# Fitting a nanobody to an MSMEG_0570 family protein

This site on an MSMEG_0570 family protein from Actinomycetes mixes charged helical side chains, aromatic rings and the exposed backbone at the start of the chain. A binder must cover the rings while replacing the hydrogen bonds that buried polar groups would otherwise make with water.

Target sequence: MPEMTFVVRWPDGATQNCYSPSLVMHDHLRAGDDYSVADFCQRCTTALREAAERVRAKYGFACTSAAATIDEITGTAQRFESDARVHIVDMYPPLPATPNSQAAS

Starting nanobody: EVQLVESGGGLVQPGGSLTLSCAASGFDFSIHSMAWYRQAPGKKRELVAGIFIGAPPYYMDSVKGRFTISRDNAKNSVYLQMNSLRAEDTAVYYCATDDPDYYSDDLVWGQGTLVTVSS

Predicted starting complex, target first:
């Protein structure tokens, strides 16, 4: 499974490079969008727990990197009001094209 | 199509060293996790080491401190440096990665390279 990076801008203008062991973050976040701090943390926690499960299911070992990203995000989020805005600057790589996923019907 | 080709296996004495290589093609290597597995005669295939882009490498307990996984994205290659080899390290070693199809749960394997550690 490809790994990914997402870059966010916190309410104070600081940017943070965040890591996910899975592209699953694309199911929960969109580059260019804004989220409240509370919503961003909830989306990230859900997505990163799913990412860790995908690593475990495919490789057979417990992934600790997803938990580390959760800790970084939630730790930084404590500095801000829950309704302040987080901006998604970038998400790389994009999801792979899926022209044949519809053909599986 | 994804292809993984292992090389570098051979016969070595206990305490010796080998470097295994895996040449990858057919996917964007620079964003993919890679792994080495091994299978000894009569045993199940087991994960030896994993290398990630944004996380520390993984090693099974019995190889920690002796084996080092590394990658060279310019050469689309992953390596396993095996030092202080023991008879228990005798196995066929396989390079593996996820199928690049986001919706597939499969692993893709190389053909394997034999490592024999014997006096």
């Amino acid at each position: 499974m490809p790994e990914m990076t997402f870059v966010v801008r916190w309410p104070d203008g600081a940017t943070q490079n965040c890591y996910s062991p899975s592209l699953v973050m694309h199911d929960h976040l969109r580059a260019g969008d804004d989220y409240s701090v509370a919503d961003f943390c909830q989306r990230c926690t859900t997505a990163l727990r799913e990412a860790a499960e995908r690593v475990r299911a495919k490789y057979g070992f417990a992934c600790t990197s997803a938990a580390a990203t959760i800790d970084e995000i939630t730790g930084t989020a404590q500095r801000f009001e829950s309704d302040a805005r987080v901006h998604i600057v970038d998400m790389y790589p994009p999801l792979p094209a899926t022209p044949n996923s519809q053909a599986a019907s | 199509e994804v292809q993984l080709v292992e090389s570098g296996g051979g016969l070595v004495q206990p305490g010796g060293s080998l470097t295994l290589s895996c040449a990858a093609s057919g996917f964007d290597f620079s964003i993919h996790s890679m792994a080495w597995y091994r299978q000894a005669p009569g045993k199940k295939r087991e994960l030896v080491a994993g290398i990630f882009i944004g996380a520390p490498p993984y090693y099974m307990d019995s190889v920690k401190g002796r084996f080092t996984i590394s990658r060279d994205n310019a050469k689309n290659s992953v390596y396993l440096q095996m030092n202080s080899l023991r008879a228990e390290d005798t196995a066929v070693y396989y390079c593996a990665t996820d199928d690049p199809d986001y919706y597939s749960d499969d692993l893709v394997w190389g053909q394997g390279t034999l490592v024999t550690v014997s006096s």

Every structure and every verdict on binding here comes from computed prediction, not measurement. Residues are numbered sequentially along each chain, not by an antibody scheme. Substitutions are always in the nanobody, mostly in its binding loops, CDR1 to CDR3. Each mutant is built from and compared with the incumbent, the best design so far. The first incumbent is the starting nanobody, which cannot be placed reliably on the target.

## 1. H32Y

What happens when His32 in CDR1, with no known partner, becomes a larger tyrosine?

Result: Predicted binding is about the same, and histidine stays. The mutant also lacks a dependable placement, so no contacts can be compared.

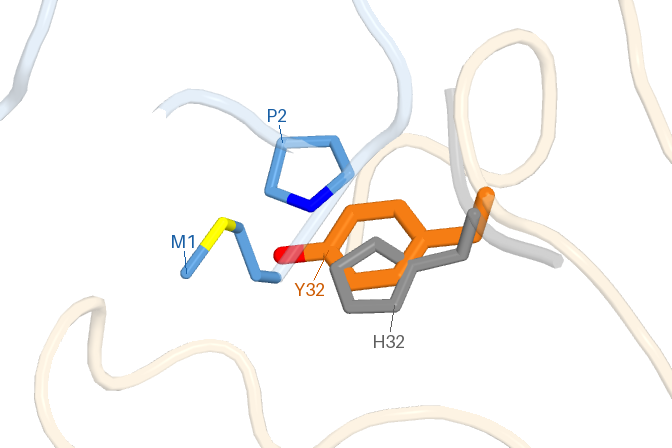
H32Y is shown with the old side chain in gray, the new one in orange, and target Met1 and Pro2 in blue. Only one of the repeated predictions is pictured each time, with dashes for its possible hydrogen bonds; the text follows the consensus of the predictions, so the two can differ.

## 2. D105Y

Asp105 in CDR3 has no established contacts. Does exchanging its charge for an aromatic ring matter?

Result: The mutant ranks about level and is set aside. How it sits on the target remains uncertain.

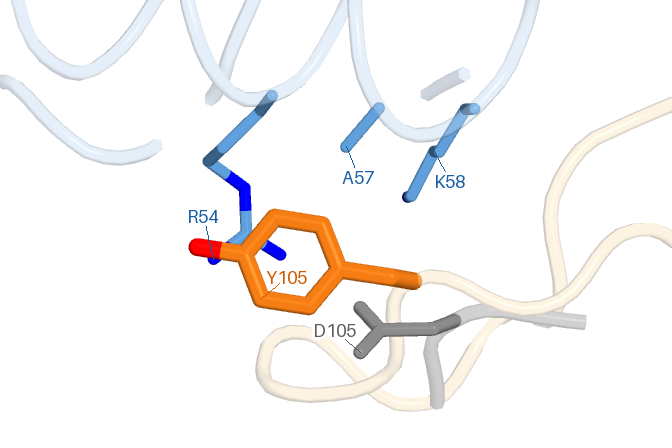
D105Y is shown with target Arg54, Ala57 and Lys58.

## 3. D98W

What does a bulky tryptophan do in place of Asp98, another CDR3 acid with undetermined partners?

Result: The mutant is predicted to bind more weakly and is dropped. The ring may be too large here, but there is no reliable pose to confirm that.

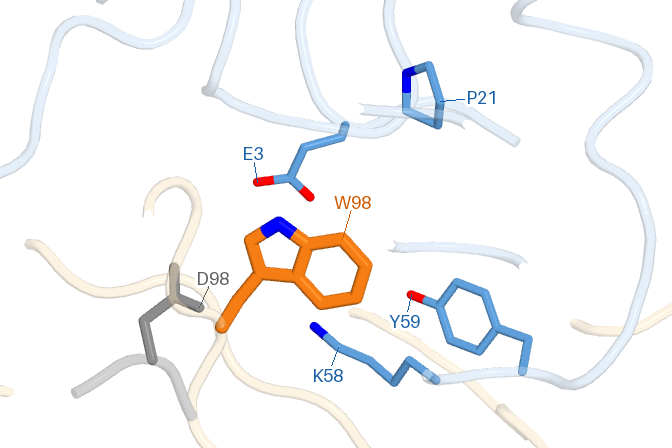
D98W is shown with target Glu3, Pro21, Lys58 and Tyr59.

## 4. S33A

Ser33 in CDR1 has no assigned contacts. What follows when alanine removes its hydroxyl?

Result: The ranking hardly moves, and serine stays. With both designs unsettled on the target, this says little about the hydroxyl's value in a formed interface.

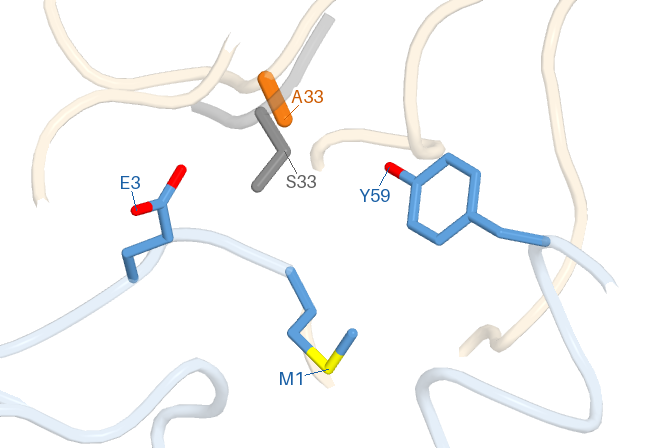
S33A is shown with target Met1, Glu3 and Tyr59.

## 5. D105S

How does a small, neutral serine fare in place of CDR3 Asp105, whose partners are still unknown?

Result: Predicted binding is essentially unchanged, and no clear pose emerges. The starting design remains the incumbent.

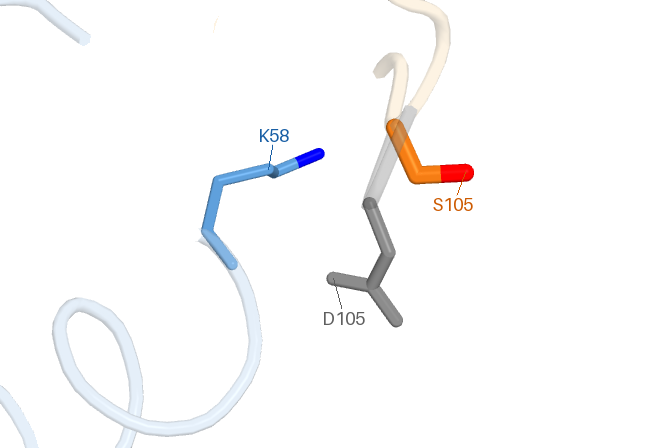
D105S is shown with target Lys58.

## 6. P100D

Pro100 constrains the CDR3 backbone and has no identified partner. What if it becomes aspartate?

Result: The modelled interface improves, and P100D is carried forward. The nanobody now takes a definite position, although Asp100 only grazes target Pro2. So light a contact does not explain the gain, which may come from freeing the loop or adding negative charge.

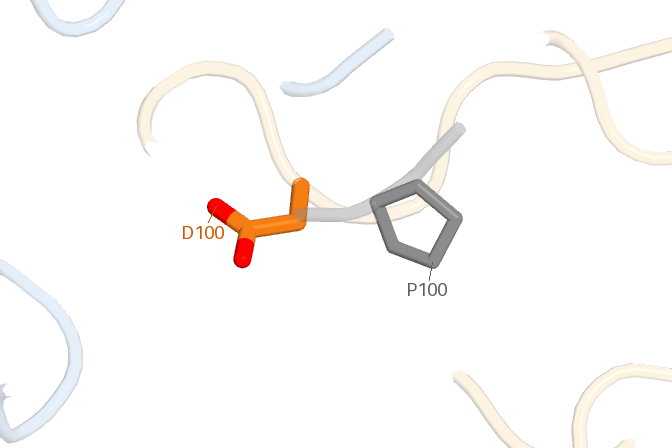
P100D is shown with no target residue near enough to draw.

## 7. G54L

Gly54 in CDR2 hydrogen-bonds through its backbone to target Glu3. What is the effect of leucine here?

Result: The mutant ranks lower, so glycine stays. The pose becomes uncertain, perhaps because a branched, nonpolar side chain fits poorly beside this polar contact.

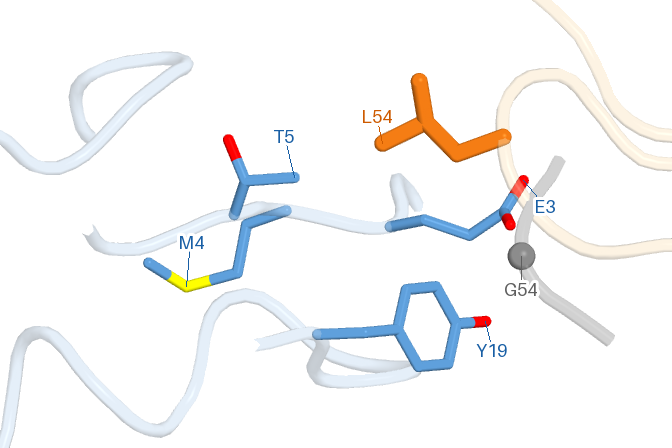
G54L is shown with target Glu3, Met4, Thr5 and Tyr19.

## 8. D98S

Asp98 in CDR3 lies against target Met1 and Lys58, forming a salt bridge with the lysine. How does serine compare?

Result: The mutant is predicted to bind more tightly, and D98S joins the incumbent. Ser98 keeps both neighbours, hydrogen-bonds to Lys58 and pairs backbone to backbone with Met1. Binder Tyr37 gains a hydrogen bond to the backbone of target Tyr59, a residue that binder Leu107 now meets and binder Phe52 leaves. The smaller side chain probably allows closer seating, outweighing the lost salt bridge.

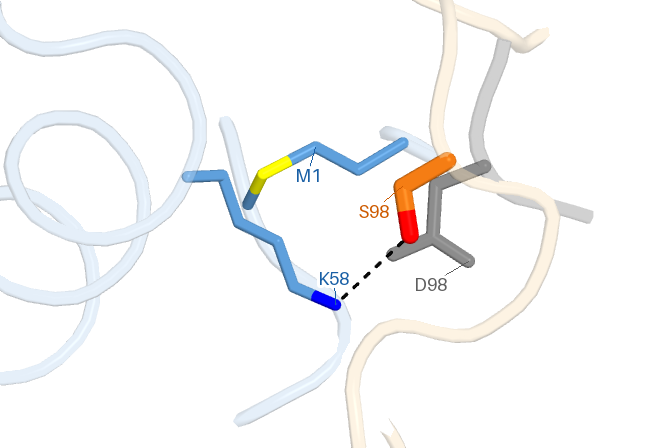
D98S is shown with target Met1 and Lys58.

## 9. D101P and S104R

In CDR3, Asp101 contacts target Pro2, hydrogen-bonds to Ser22 and the Leu23 backbone, and forms a salt bridge with Arg54. The backbone of binder Ser104 bonds to target Lys58. What do proline at 101 and arginine at 104 bring?

Result: Together they are predicted to diminish binding, and neither is kept. Pro101 touches target Leu23 and Pro96 and makes a backbone hydrogen bond to Arg54, while binder Arg104 finds no stable partner. Binder Tyr102 loses target Arg54, and binder Leu107 loses target Tyr59. Removing the aspartate's polar network is a likely cost, but the two effects cannot be separated.

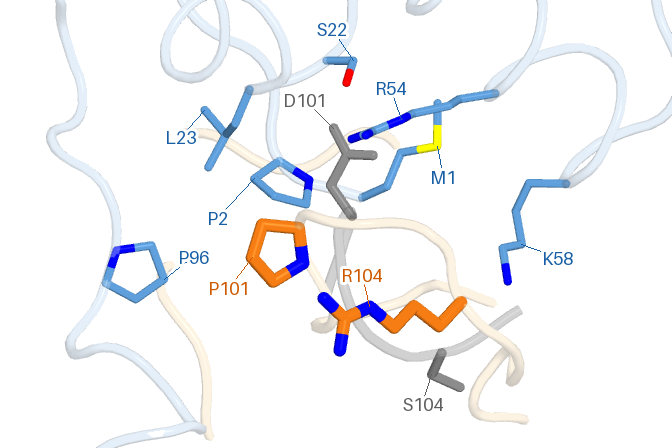
D101P and S104R are shown with target residues including Ser22, Leu23, Arg54 and Lys58.

## 10. D28R

Asp28 in CDR1 brushes target Tyr92. Does reversing its charge with arginine make a difference?

Result: The two designs rank alike, and aspartate stays. Arg28 skims target Tyr92 and Pro93, and binder Tyr102 loses contact with target Asp27. Position 28 seems too peripheral for its charge to count.

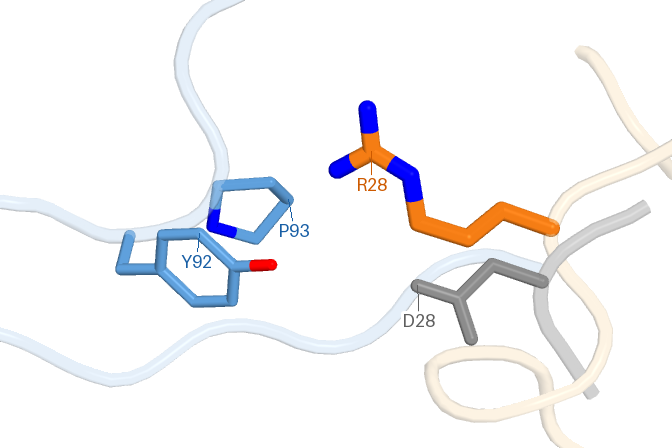
D28R is shown with target Tyr92 and Pro93.

## 11. Y58H

Binder Tyr58 in CDR2 rests on target Phe61. What changes with the smaller ring of histidine?

Result: Predicted binding holds steady, and the incumbent stands. His58 also meets Phe61, suggesting that either ring can supply this packing.

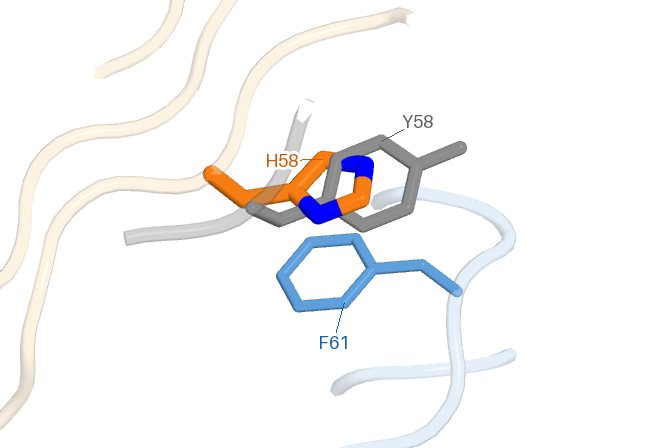
Y58H is shown with target Phe61.

## 12. Y103R

Tyr103 in CDR3 makes only glancing contact with target Asn100. How does arginine fare there?

Result: The modelled interface deteriorates, and tyrosine stays. Arg103 forms a salt bridge with target Asp27 and a backbone hydrogen bond to Arg54, which also pairs with binder Asp105. However, binder Ser98 loses its hydrogen bond to target Lys58, binder Asp101 leaves target Pro2, and binder Tyr37 switches from the backbone of target Tyr59 to that of Lys58. The new charge pairs apparently fail to repay this rearrangement.

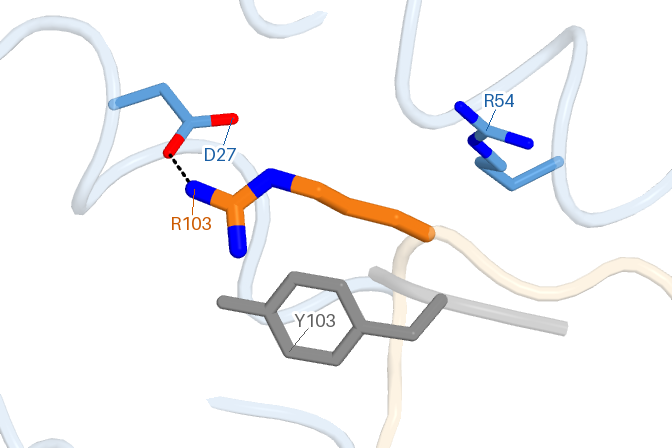
Y103R is shown with target Asp27 and Arg54.

## 13. Y102T and D105G

In CDR3, Tyr102 contacts target Leu23, Asp27, Arg54 and Leu95 and hydrogen-bonds to the Leu23 backbone. Binder Asp105 just reaches target Lys58. What happens when they shrink to threonine and glycine?

Result: Predicted binding is stronger, and both substitutions are carried forward. The backbones of Thr102 and Gly105 now hydrogen-bond to target Lys58, replacing the bond from binder Ser104. Binder Tyr37, Asp101 and Tyr103 gain packing against target Tyr59, Met1 and Glu53, respectively. Smaller residues may let the loop wrap the lysine's ammonium group with backbone oxygens, though neither substitution can be credited alone.

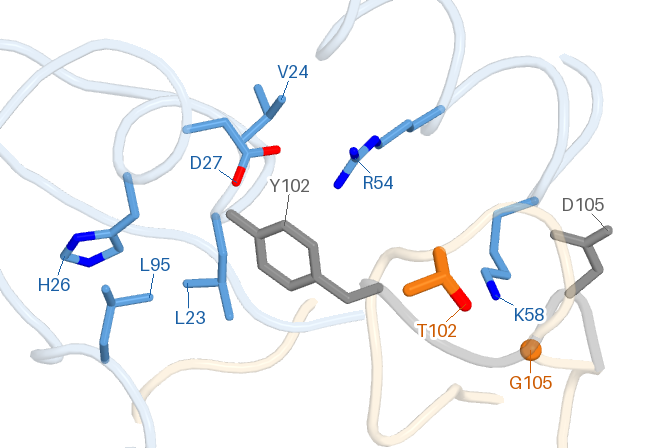
Y102T and D105G are shown with target residues including Leu23, Asp27, Arg54 and Lys58.

## 14. S98Q and D100I

In CDR3, Ser98 bonds to target Lys58 and the Met1 backbone, and binder Asp100 now forms a salt bridge with that lysine. How do glutamine at 98 and isoleucine at 100 compare?

Result: The mutant ranks far lower and is discarded. It has no trustworthy pose. Glutamine may crowd the space serine fits, and isoleucine cannot pair with a charge, so either or both could be responsible.

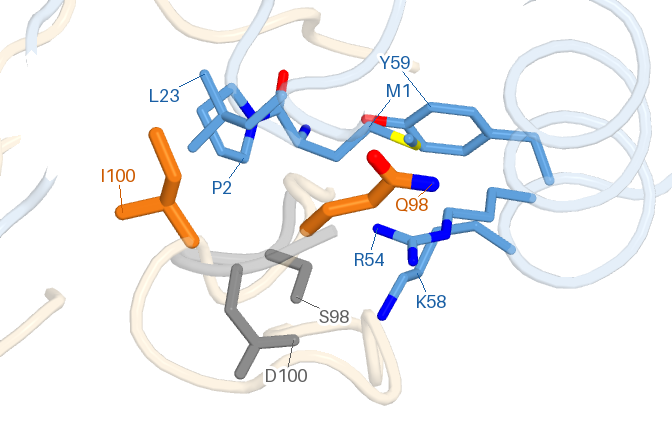
S98Q and D100I are shown with target residues including Met1, Arg54, Lys58 and Tyr59.

## 15. G105Y

Gly105 in CDR3 offers its backbone to target Lys58. What does tyrosine do in this setting?

Result: Predicted binding is weaker, so glycine stays. Tyr105 only brushes target Ala57, and the hydrogen bond to Lys58 returns to binder Ser104. Glycine probably permits a turn that tyrosine disfavors. Tyrosine made no difference in mutant 2, but there it replaced aspartate in a design without a settled interface.

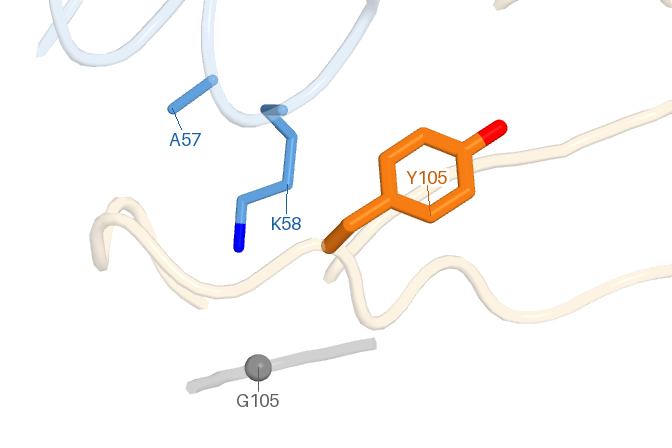
G105Y is shown with target Ala57 and Lys58.

## 16. L107Y

Leu107 in CDR3 sits against target Lys58 and Tyr59. What is the effect of a larger, aromatic tyrosine?

Result: The mutant is predicted to bind far more weakly, and leucine stays. The nanobody can no longer be placed with confidence. A long, rigid ring with a polar tip may not fit the space that leucine fills.

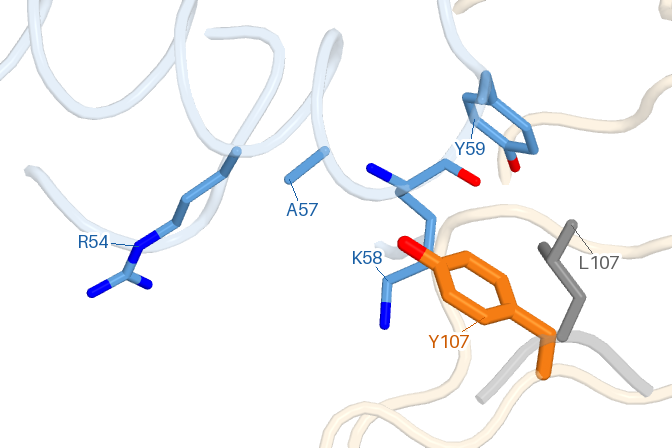
L107Y is shown with target Arg54, Ala57, Lys58 and Tyr59.

## 17. H32Y and G54K

His32 in CDR1 now contacts target Met1 and Pro2, while the backbone of Gly54 in CDR2 bonds to target Glu3. What if they become tyrosine and lysine?

Result: The ranking is about the same, and neither is adopted. Tyr32 keeps the histidine's partners. Lys54 trades the Glu3 bond for packing against target Thr5 and Tyr19, and binder Ile53 also reaches Tyr19, but binder Ser98 loses its backbone pairing with Met1. Gains and losses may cancel. Glycine at 54 is evidently not essential in this combination.

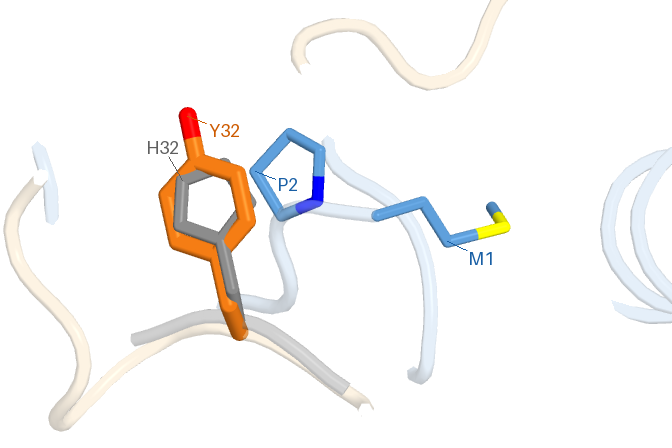
H32Y is shown with target Met1 and Pro2.

## 18. S33V and Y58W

Ser33 in CDR1 now hydrogen-bonds to target Met1, Glu3 and Tyr59, with its hydroxyl reaching Tyr59 and the Met1 backbone. Binder Tyr58 in CDR2 touches target Phe61. What follows from valine at 33 and tryptophan at 58?

Result: The modelled interface deteriorates sharply, and both are rejected. Val33 keeps backbone bonds to Met1 and Tyr59 but loses the hydroxyl's bonds and the bond to Glu3. Trp58 still meets Phe61. Despite some new contacts elsewhere, binder Tyr37 loses packing with target Tyr59, as does binder Asp101 with target Pro2 and Ser22. The hydroxyl may matter now that an interface has formed, unlike in mutant 4, but the bulk of valine or tryptophan could also be the cause.

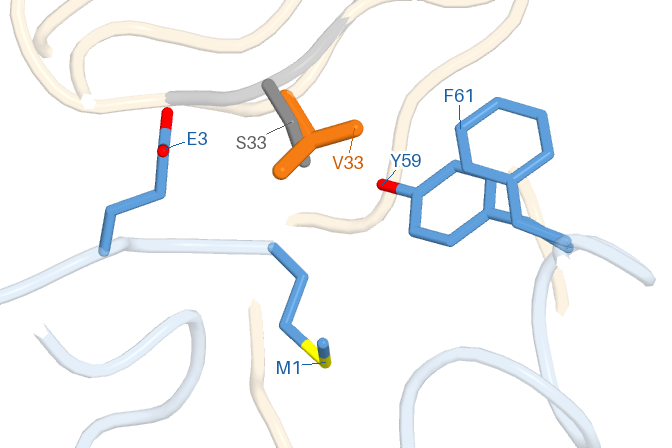
S33V is shown with target Met1, Glu3, Tyr59 and Phe61.

## 19. D106Y

Asp106 in CDR3 lightly touches target Lys58. How does tyrosine fare in its place?

Result: The substitution is predicted to diminish binding greatly, and aspartate stays. No reliable pose remains. The faint original contact does not explain so large a loss, though the aspartate might support the loop's shape or charge.

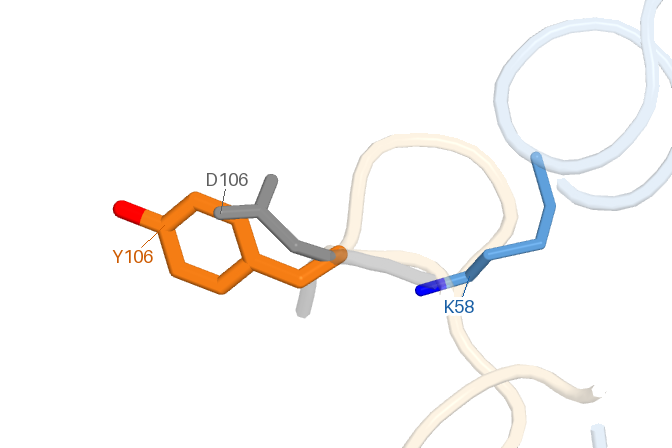
D106Y is shown with target Lys58.

## What the target wants from a binder

The best design is mutant 13, which carries D98S, P100D, Y102T and D105G, all in CDR3. It ranks far higher than the start, and its interface is predicted with moderate confidence.

Final nanobody: EVQLVESGGGLVQPGGSLTLSCAASGFDFSIHSMAWYRQAPGKKRELVAGIFIGAPPYYMDSVKGRFTISRDNAKNSVYLQMNSLRAEDTAVYYCATSDDDTYSGDLVWGQGTLVTVSS

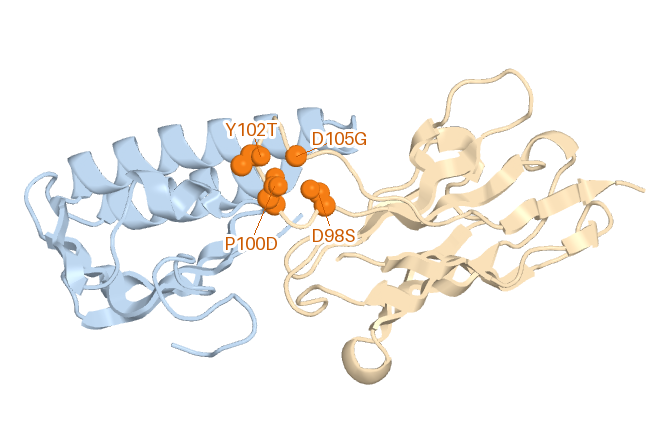
The final complex is shown with the target in pale blue, the binder in pale orange, and side chains that differ from the start as orange spheres.

The predictions favor a CDR3 that surrounds target Lys58 with polar groups: a small serine at 98, an aspartate at 100, and backbone oxygens from Thr102 and a flexible Gly105. They also favor keeping binder Asp101, which links target Ser22, Leu23 and Arg54, and binder Ser33, which links target Met1, Glu3 and Tyr59, although the losses at those two positions come from paired substitutions.

Nonpolar packing completes the modelled interface. Target Tyr59 is met by an aliphatic Leu107 and by framework Tyr37 and Leu47, while target Phe61 accepts either tyrosine or histidine at binder position 58.

The predictions argue against bulky residues at 98, leucine at 54, arginine at 103, and tyrosine in place of Gly105, Asp106 or Leu107. At this site they favor a close-fitting loop with well-placed hydrogen bonds over larger side chains or additional salt bridges.